Antibody swaps against a Microbacterium glutaredoxin family protein

Target, a glutaredoxin family protein from Microbacterium: MTTITLIGKDGCHLCDVARGVVEHVLAEMPEDAADRVEVVEKSILEDDALYAEWWEKIPVVLIDDRVHAHWRVAPERLREAVMAAAGVKGVAR

Starting antibody Fv (heavy chain HC, light chain LC, each numbered sequentially): VH: EVQLVESGGGLVQPGGSLRLSCAASGFRLKNNLLSWVRQAPGKGLEWVSVIDIFQSTNYADSVKGRFTISRHNSKNTLYLQMNSLRAEDTAVYYCARVGQNKNVWGQGTTVTVSS VL: DIVMTQSPSFLSASVGDRVTITCRASQGDDLLFVAWYQQKPGKAPKLLIYAVSKRYSGVPSRFSGSGSGTEFTLTISSLQPEDFATYYCQQYGVSFHFTFGQGTKLEIK

The two are predicted to dock like this:
């Protein structure tokens, strides 16, 4: 099970773009790989610790609690990282 | 086989309510972009609502405040609760997975709102 | 809301003709994806083109999509009798609800 966490807030345009990138990547993944992914969204406005840690860096994308990207998220790089974490890397198709 | 099957349509009076269901098979709803789209008799396609992979929802202005989309992942079922129905809501309602390379539509369920 | 405006609304063409349908978005977005659907009477829509220019599985190569910014096109390079249908563009951008163009009815004559 692989977890993608998006940390952002309402009213954040770059956060909305990052959300779209995550959705796009999951839509292109094989069904079995996509089923092994859990997605979580967190708002810095709802958690003081998140605010203190991330307010200058949102949107933040974590893969299994490790920072993958912040501010801008590249679709191809995200796809590669999520596919590898979900165990699909090296299966041609 | 990947399928979506709508149910719950019928005849209802103005001001009434209906709940549409969309059962998915062959895939899990949780990481998919899901939408309701309607088509009034003789008219074009009209987007109604979407629920994204984060369960964030959006609605067409014409239905906002009256319709509620929801997803029940353990039942693998999408819902559309329709309240305060009007004659202009008369249409065939499709549920759809609208992912770019994973596109699936149901065959539709008919909702008729008339006295 | 992003309004998608298709032109023409109605098109009559002969088998073998090259047909182009245009869809214009009222505003652009970094992740504005455009899809094209074919719908025949009494049937659910069928996806032809996604992500502006990618052909969906099983769609004949005579269908192609292109465009950028706010203007997008569907081209049928050599019209076949089975292509009689209504065609819709659809956008699905970040933060916006999804919208369809009003449709283009294509008759083969």

The structures and binding effects below may be plausible, but all were computed and none was measured.

1. The first mutant combined HC Phe54 to Val, LC Asp30 to Tyr and LC Val94 to Asn. Phe54, in CDR-H2, had lain against target Leu6, Arg19, Val22 and the Val39 to Glu41 stretch. Asp30 had grazed target His13, Val17 and Arg72, while Val94 had rested on target Asp16 and Val17. Predicted binding was weaker, so the starting design remained the incumbent. No reliable pose emerged. Shrinking two hydrophobic contact residues may have been costly.

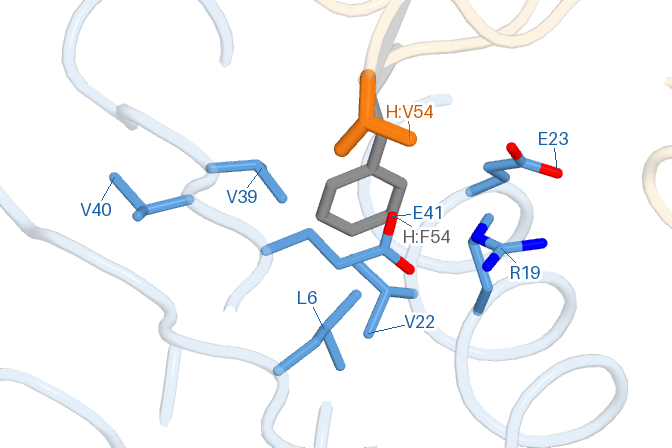
HC Phe54 to Val near target Leu6, Arg19, Val22 and Val39, with the old side chain gray, the new one orange and target residues blue. Each close-up shows one of several predicted models, with close polar atoms joined by dashes; the description keeps to bonds found in a majority of the models.

2. HC Phe54 to Thr came with HC Gly99 to Lys, at a CDR-H3 position that had only brushed target Ala27. The predicted effect was strongly negative, and the model could not place the antibody with confidence. Threonine may be too small and polar for the ring's site, or lysine too bulky for the glycine's.

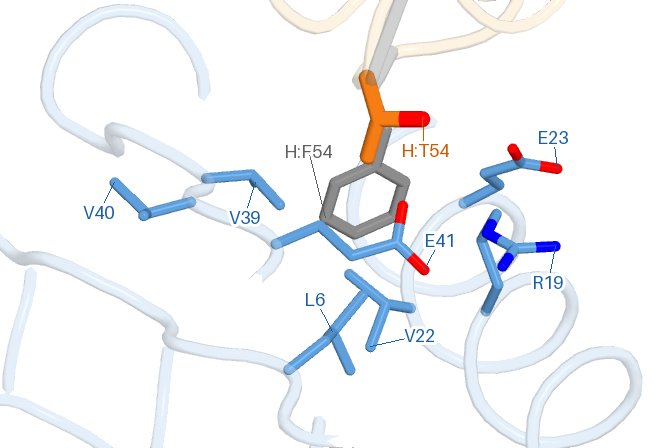
HC Phe54 to Thr, shown with target Leu6, Arg19, Val22 and Val39.

3. HC Asp52 to Asn was tested alone. This CDR-H2 aspartate had formed a salt bridge with target Arg19 but had also pressed against the like-charged target Glu23. The swap was expected to help, and the mutant became the incumbent. Asn52 gave up the salt bridge and hydrogen-bonded to Glu23. Replacing repulsion with a neutral donor of similar size apparently outweighed that loss.

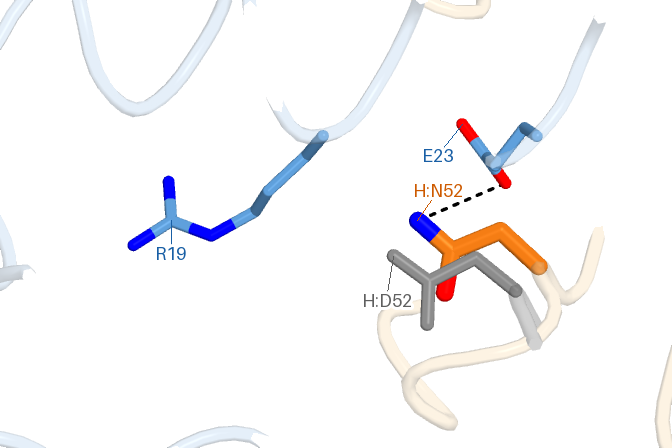
HC Asp52 to Asn beside target Arg19 and Glu23.

4. HC Arg97 to Pro changed a residue at the base of CDR-H3 that had made a salt bridge with target Glu31. The mutant was inferior by the score and was dropped. Proline made no lasting target contact, and HC Asn31 lost its hydrogen bonds to the backbone of target Ala34 and Val37. The missing charge pair probably mattered, though proline may also have distorted the loop.

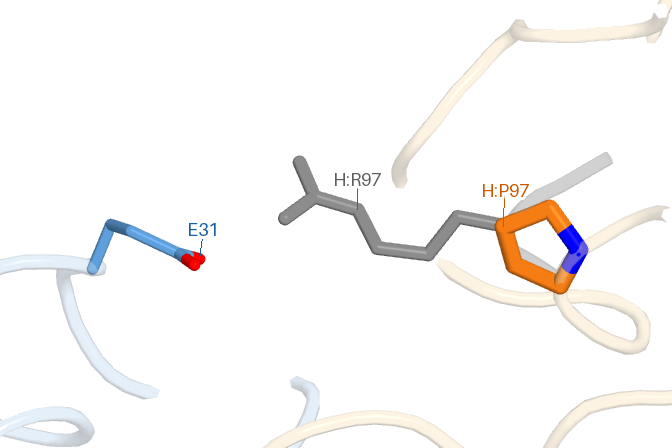
HC Arg97 to Pro, shown with target Glu31.

5. HC Arg97 to Lys was paired with LC Tyr92 to Arg in CDR-L3. Arg97 had bridged to target Glu31, and Tyr92 had lightly touched target His24. Predicted binding was much weaker, with no dependable pose. Keeping a positive charge at HC 97 was not enough here, but the LC swap could have been responsible.

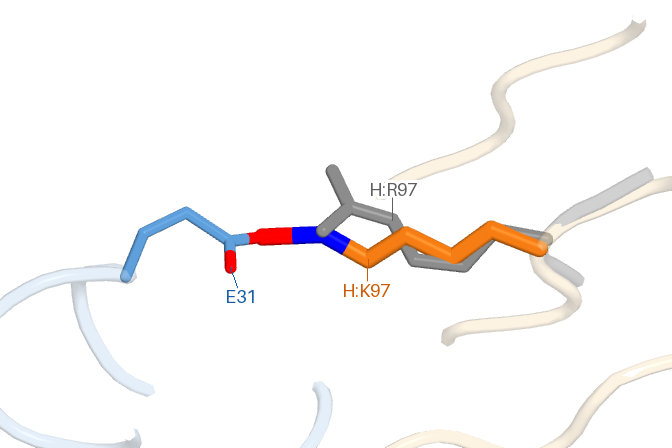
HC Arg97 to Lys, shown with target Glu31.

6. Next came HC Phe54 to Leu with LC Asp29 to Glu. The ring had contacted target Leu6, Arg19, Val22, Glu23, Val39 and Glu41, while Asp29, in CDR-L1, had no persistent contact. The predicted effect was positive, and both swaps joined the incumbent. Leu54 let go of Leu6 and Val22 but kept the rest, adding a hydrogen bond from its backbone to Glu23. HC Leu33 also settled on target Ala27. Glu29 stayed clear of the target, so a reseated CDR-H2 is a plausible but unproven explanation.

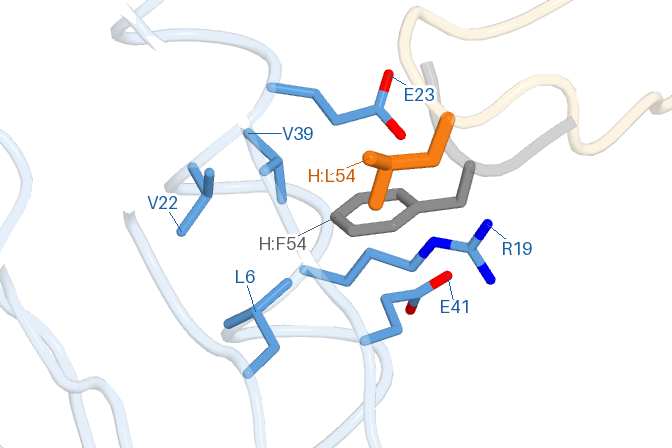
HC Phe54 to Leu among target Leu6, Arg19, Val22, Glu23, Val39 and Glu41.

7. HC Leu54 to Phe was combined with LC Tyr92 to Trp. Leu54 had packed against target Arg19, Glu23, Val39 and Glu41, and Tyr92 had lain on target His24, hydrogen-bonding to it through the main chain. The pair was expected to hurt and was not kept. The pose moved. Phe54 regained Leu6 and Val22 but lost Glu23, while Trp92 spread over target Glu23, His24 and Ala27 without the hydrogen bond. The larger indole may have displaced the antibody.

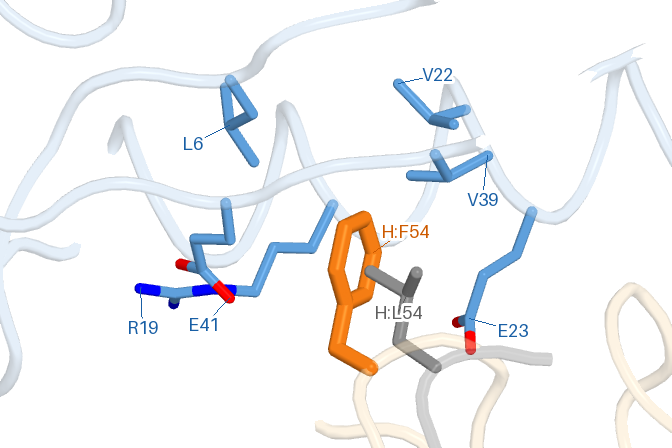
HC Leu54 to Phe among target Leu6, Arg19, Val22, Glu23, Val39 and Glu41.

8. This mutant carried HC Lys102 to Ile and LC Tyr92 to Phe. The CDR-H3 lysine had hydrogen-bonded to the backbone of target Ala27 and Met29, and the tyrosine had held target His24. It was far inferior by the score and gave no trustworthy pose. Isoleucine cannot donate side-chain hydrogen bonds to backbone carbonyls, a likely cost, though the lost tyrosine hydroxyl may also have counted.

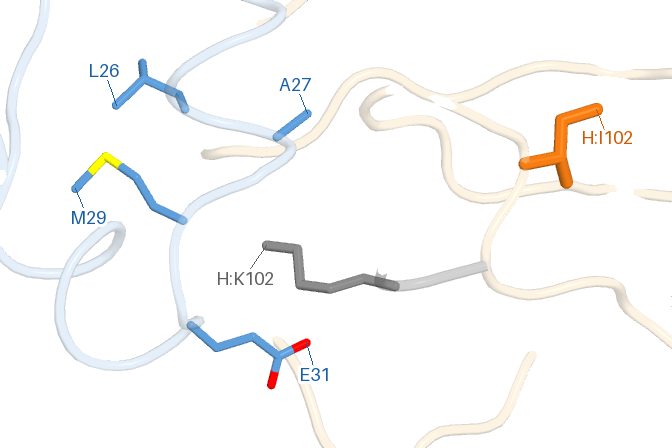
HC Lys102 to Ile, laid onto the earlier design's pose, with target Leu26, Ala27, Met29 and Glu31.

9. HC Gly99 to Leu, LC Tyr92 to Ser and LC Gly93 to Asp went in together. Gly99 had skimmed target Ala27, and both LC residues had used their backbones to hydrogen-bond to target His24. The predicted effect was strongly negative, leaving no convincing complex. Replacing two glycines and removing a ring may have reshaped both CDR3 loops.

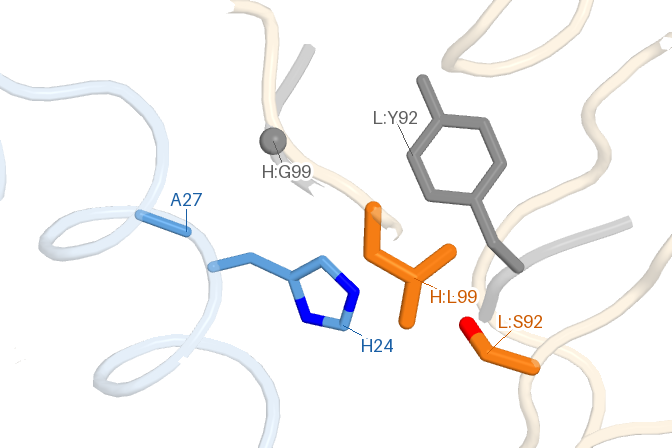
HC Gly99 to Leu and LC Tyr92 to Ser, with target His24 and Ala27.

10. LC Asp30 to Glu lengthened a CDR-L1 side chain that had hydrogen-bonded to target His13 and touched target Val17. Predicted binding was essentially unchanged, and the incumbent stayed. Glu30 kept Val17 and exchanged His13 for a salt bridge with target Arg72, apparently an even trade.

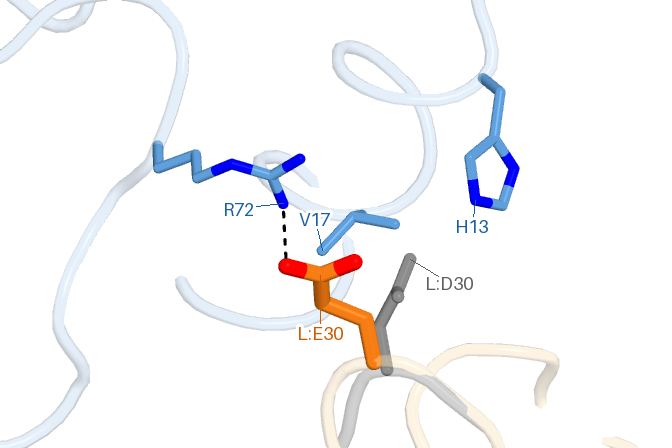
LC Asp30 to Glu near target His13, Val17 and Arg72.

11. The swaps here were HC Phe27 to Trp, HC Leu54 to Tyr and LC Phe33 to Trp. Phe27 had grazed target Glu31, Leu54 had sat against target Arg19, Glu23, Val39 and Glu41, and Phe33 had rested on target His24. Together they were expected to hurt, and were discarded. The tryptophans found no new partners. Tyr54 reached target Leu6 and hydrogen-bonded to the Arg19 backbone, but HC residues 52 to 54 lost some of their hold on Glu23, which may have outweighed those gains.

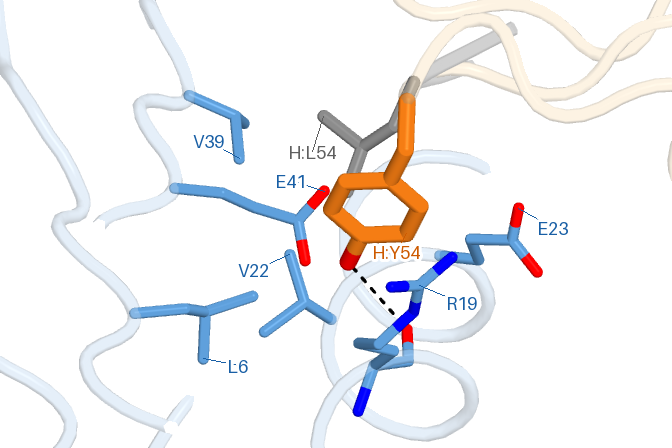
HC Leu54 to Tyr among target Leu6, Arg19, Val22, Glu23, Val39 and Glu41.

12. HC Ile53 to Leu accompanied LC Tyr92 to Gly. Ile53 had packed against target Leu26, with its backbone bonded to target Glu23, and Tyr92 had covered target His24. Predicted binding was far weaker. Leu53 kept Leu26, but it and HC Leu54 both lost Glu23. Gly92 retained only the backbone hydrogen bond to His24. Either the altered branching or the missing ring could have loosened the fit.

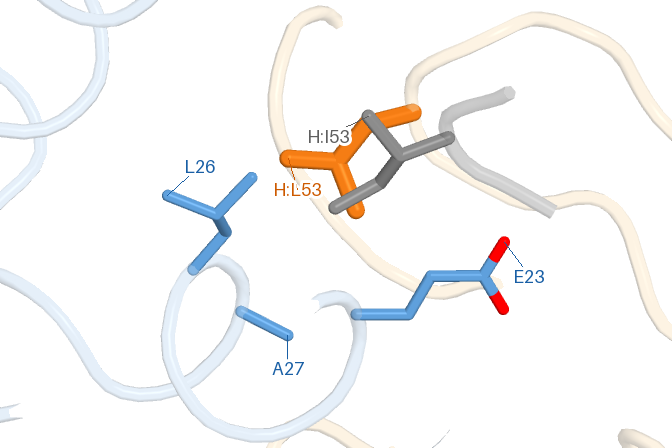
HC Ile53 to Leu near target Glu23, Leu26 and Ala27.

13. HC Ile53 to Val, HC Leu54 to Phe and HC Asn101 to Lys were made together. Ile53 had contacted target Glu23 and Leu26, Leu54 target Arg19, Glu23, Val39 and Glu41, and Asn101 the backbone of target Glu28. This mutant was superior by the score and became the incumbent. Val53 packed against Glu23, Leu26 and Val39, and Phe54 added Leu6 and Val22 to leucine's partners. Lys101 only brushed target Ala27 and Glu28, while HC Arg28 and Lys30 gained hydrogen bonds to target Asp35. The smaller valine may have made room for the ring, although no swap was isolated.

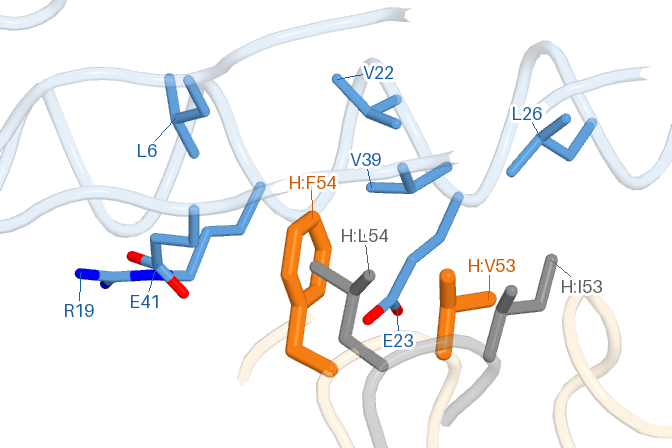
HC Leu54 to Phe and HC Ile53 to Val, with target Leu6, Arg19, Val22, Glu23, Leu26 and Val39.

14. HC Gly99 to Pro and HC Gln100 to Thr were joined by LC Asp30 to Glu. Gln100 had just reached target Ala27, and the other two had no stable contact. The predicted effect was negative, so the incumbent stood. Thr100 packed against target Ala27 and Glu28, and Glu30 bridged to target Arg72, but HC Val2 lost target Glu31 and HC Val53 lost target Val39. Since Glu30 had earlier been neutral alone, the CDR-H3 swaps were the likelier cause.

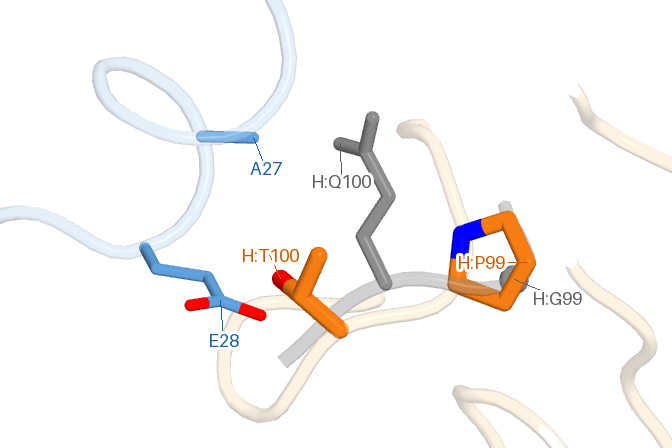
HC Gln100 to Thr and HC Gly99 to Pro near target Ala27 and Glu28.

15. LC Tyr50 to Ala removed a framework ring that had no regular contact with the target. It was expected to hurt badly and was rejected. Ala50 made no contact either, while HC Val2 lost target Glu31 and HC Lys102 shifted a hydrogen bond from the backbone of target Leu26 to Ala27. These changes hardly explain so large a drop; perhaps the tyrosine supported CDR-H3.

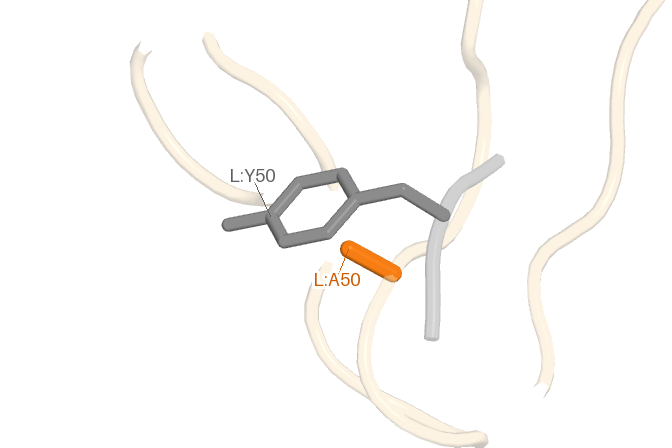
LC Tyr50 to Ala, with no target residue near enough to draw.

The best design overall was mutant 13, carrying HC Asp52 to Asn, HC Ile53 to Val, HC Asn101 to Lys and LC Asp29 to Glu, with HC Phe54 restored. Its predicted binding was much stronger than the starting design's, with moderate confidence in the interface.

Final sequence: VH: EVQLVESGGGLVQPGGSLRLSCAASGFRLKNNLLSWVRQAPGKGLEWVSVINVFQSTNYADSVKGRFTISRHNSKNTLYLQMNSLRAEDTAVYYCARVGQKKNVWGQGTTVTVSS VL: DIVMTQSPSFLSASVGDRVTITCRASQGEDLLFVAWYQQKPGKAPKLLIYAVSKRYSGVPSRFSGSGSGTEFTLTISSLQPEDFATYYCQQYGVSFHFTFGQGTKLEIK

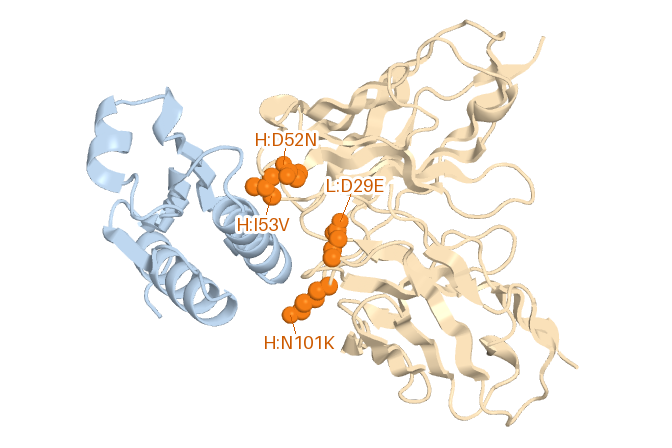
The final complex, with the target pale blue, the binder pale orange and side chains that differ from the start as orange spheres.

The predictions favor a hydrophobic CDR-H2 tip where the target's helix (Arg19, Val22, Leu26) meets its strands (Leu6, Val39). That means Phe or Leu at HC 54, with the best design pairing Phe with Val at HC 53. Next to target Glu23, they prefer neutral Asn to Asp at HC 52, the one gain traced to a single swap.

The target's acidic residues appear to suit positive partners: HC Arg97 and Lys102 for Glu31, and LC Lys54 for Glu28. Hydrogen bonds to the target backbone from HC Lys30, Asn31 and Lys102 complete the site.

The predictions argue against Pro at HC 97 and against stripping the ring from LC Tyr50. They also disfavor Val or Thr at HC 54 and replacing HC Gly99, HC Lys102 or LC Tyr92, though those swaps were only ever tested alongside others.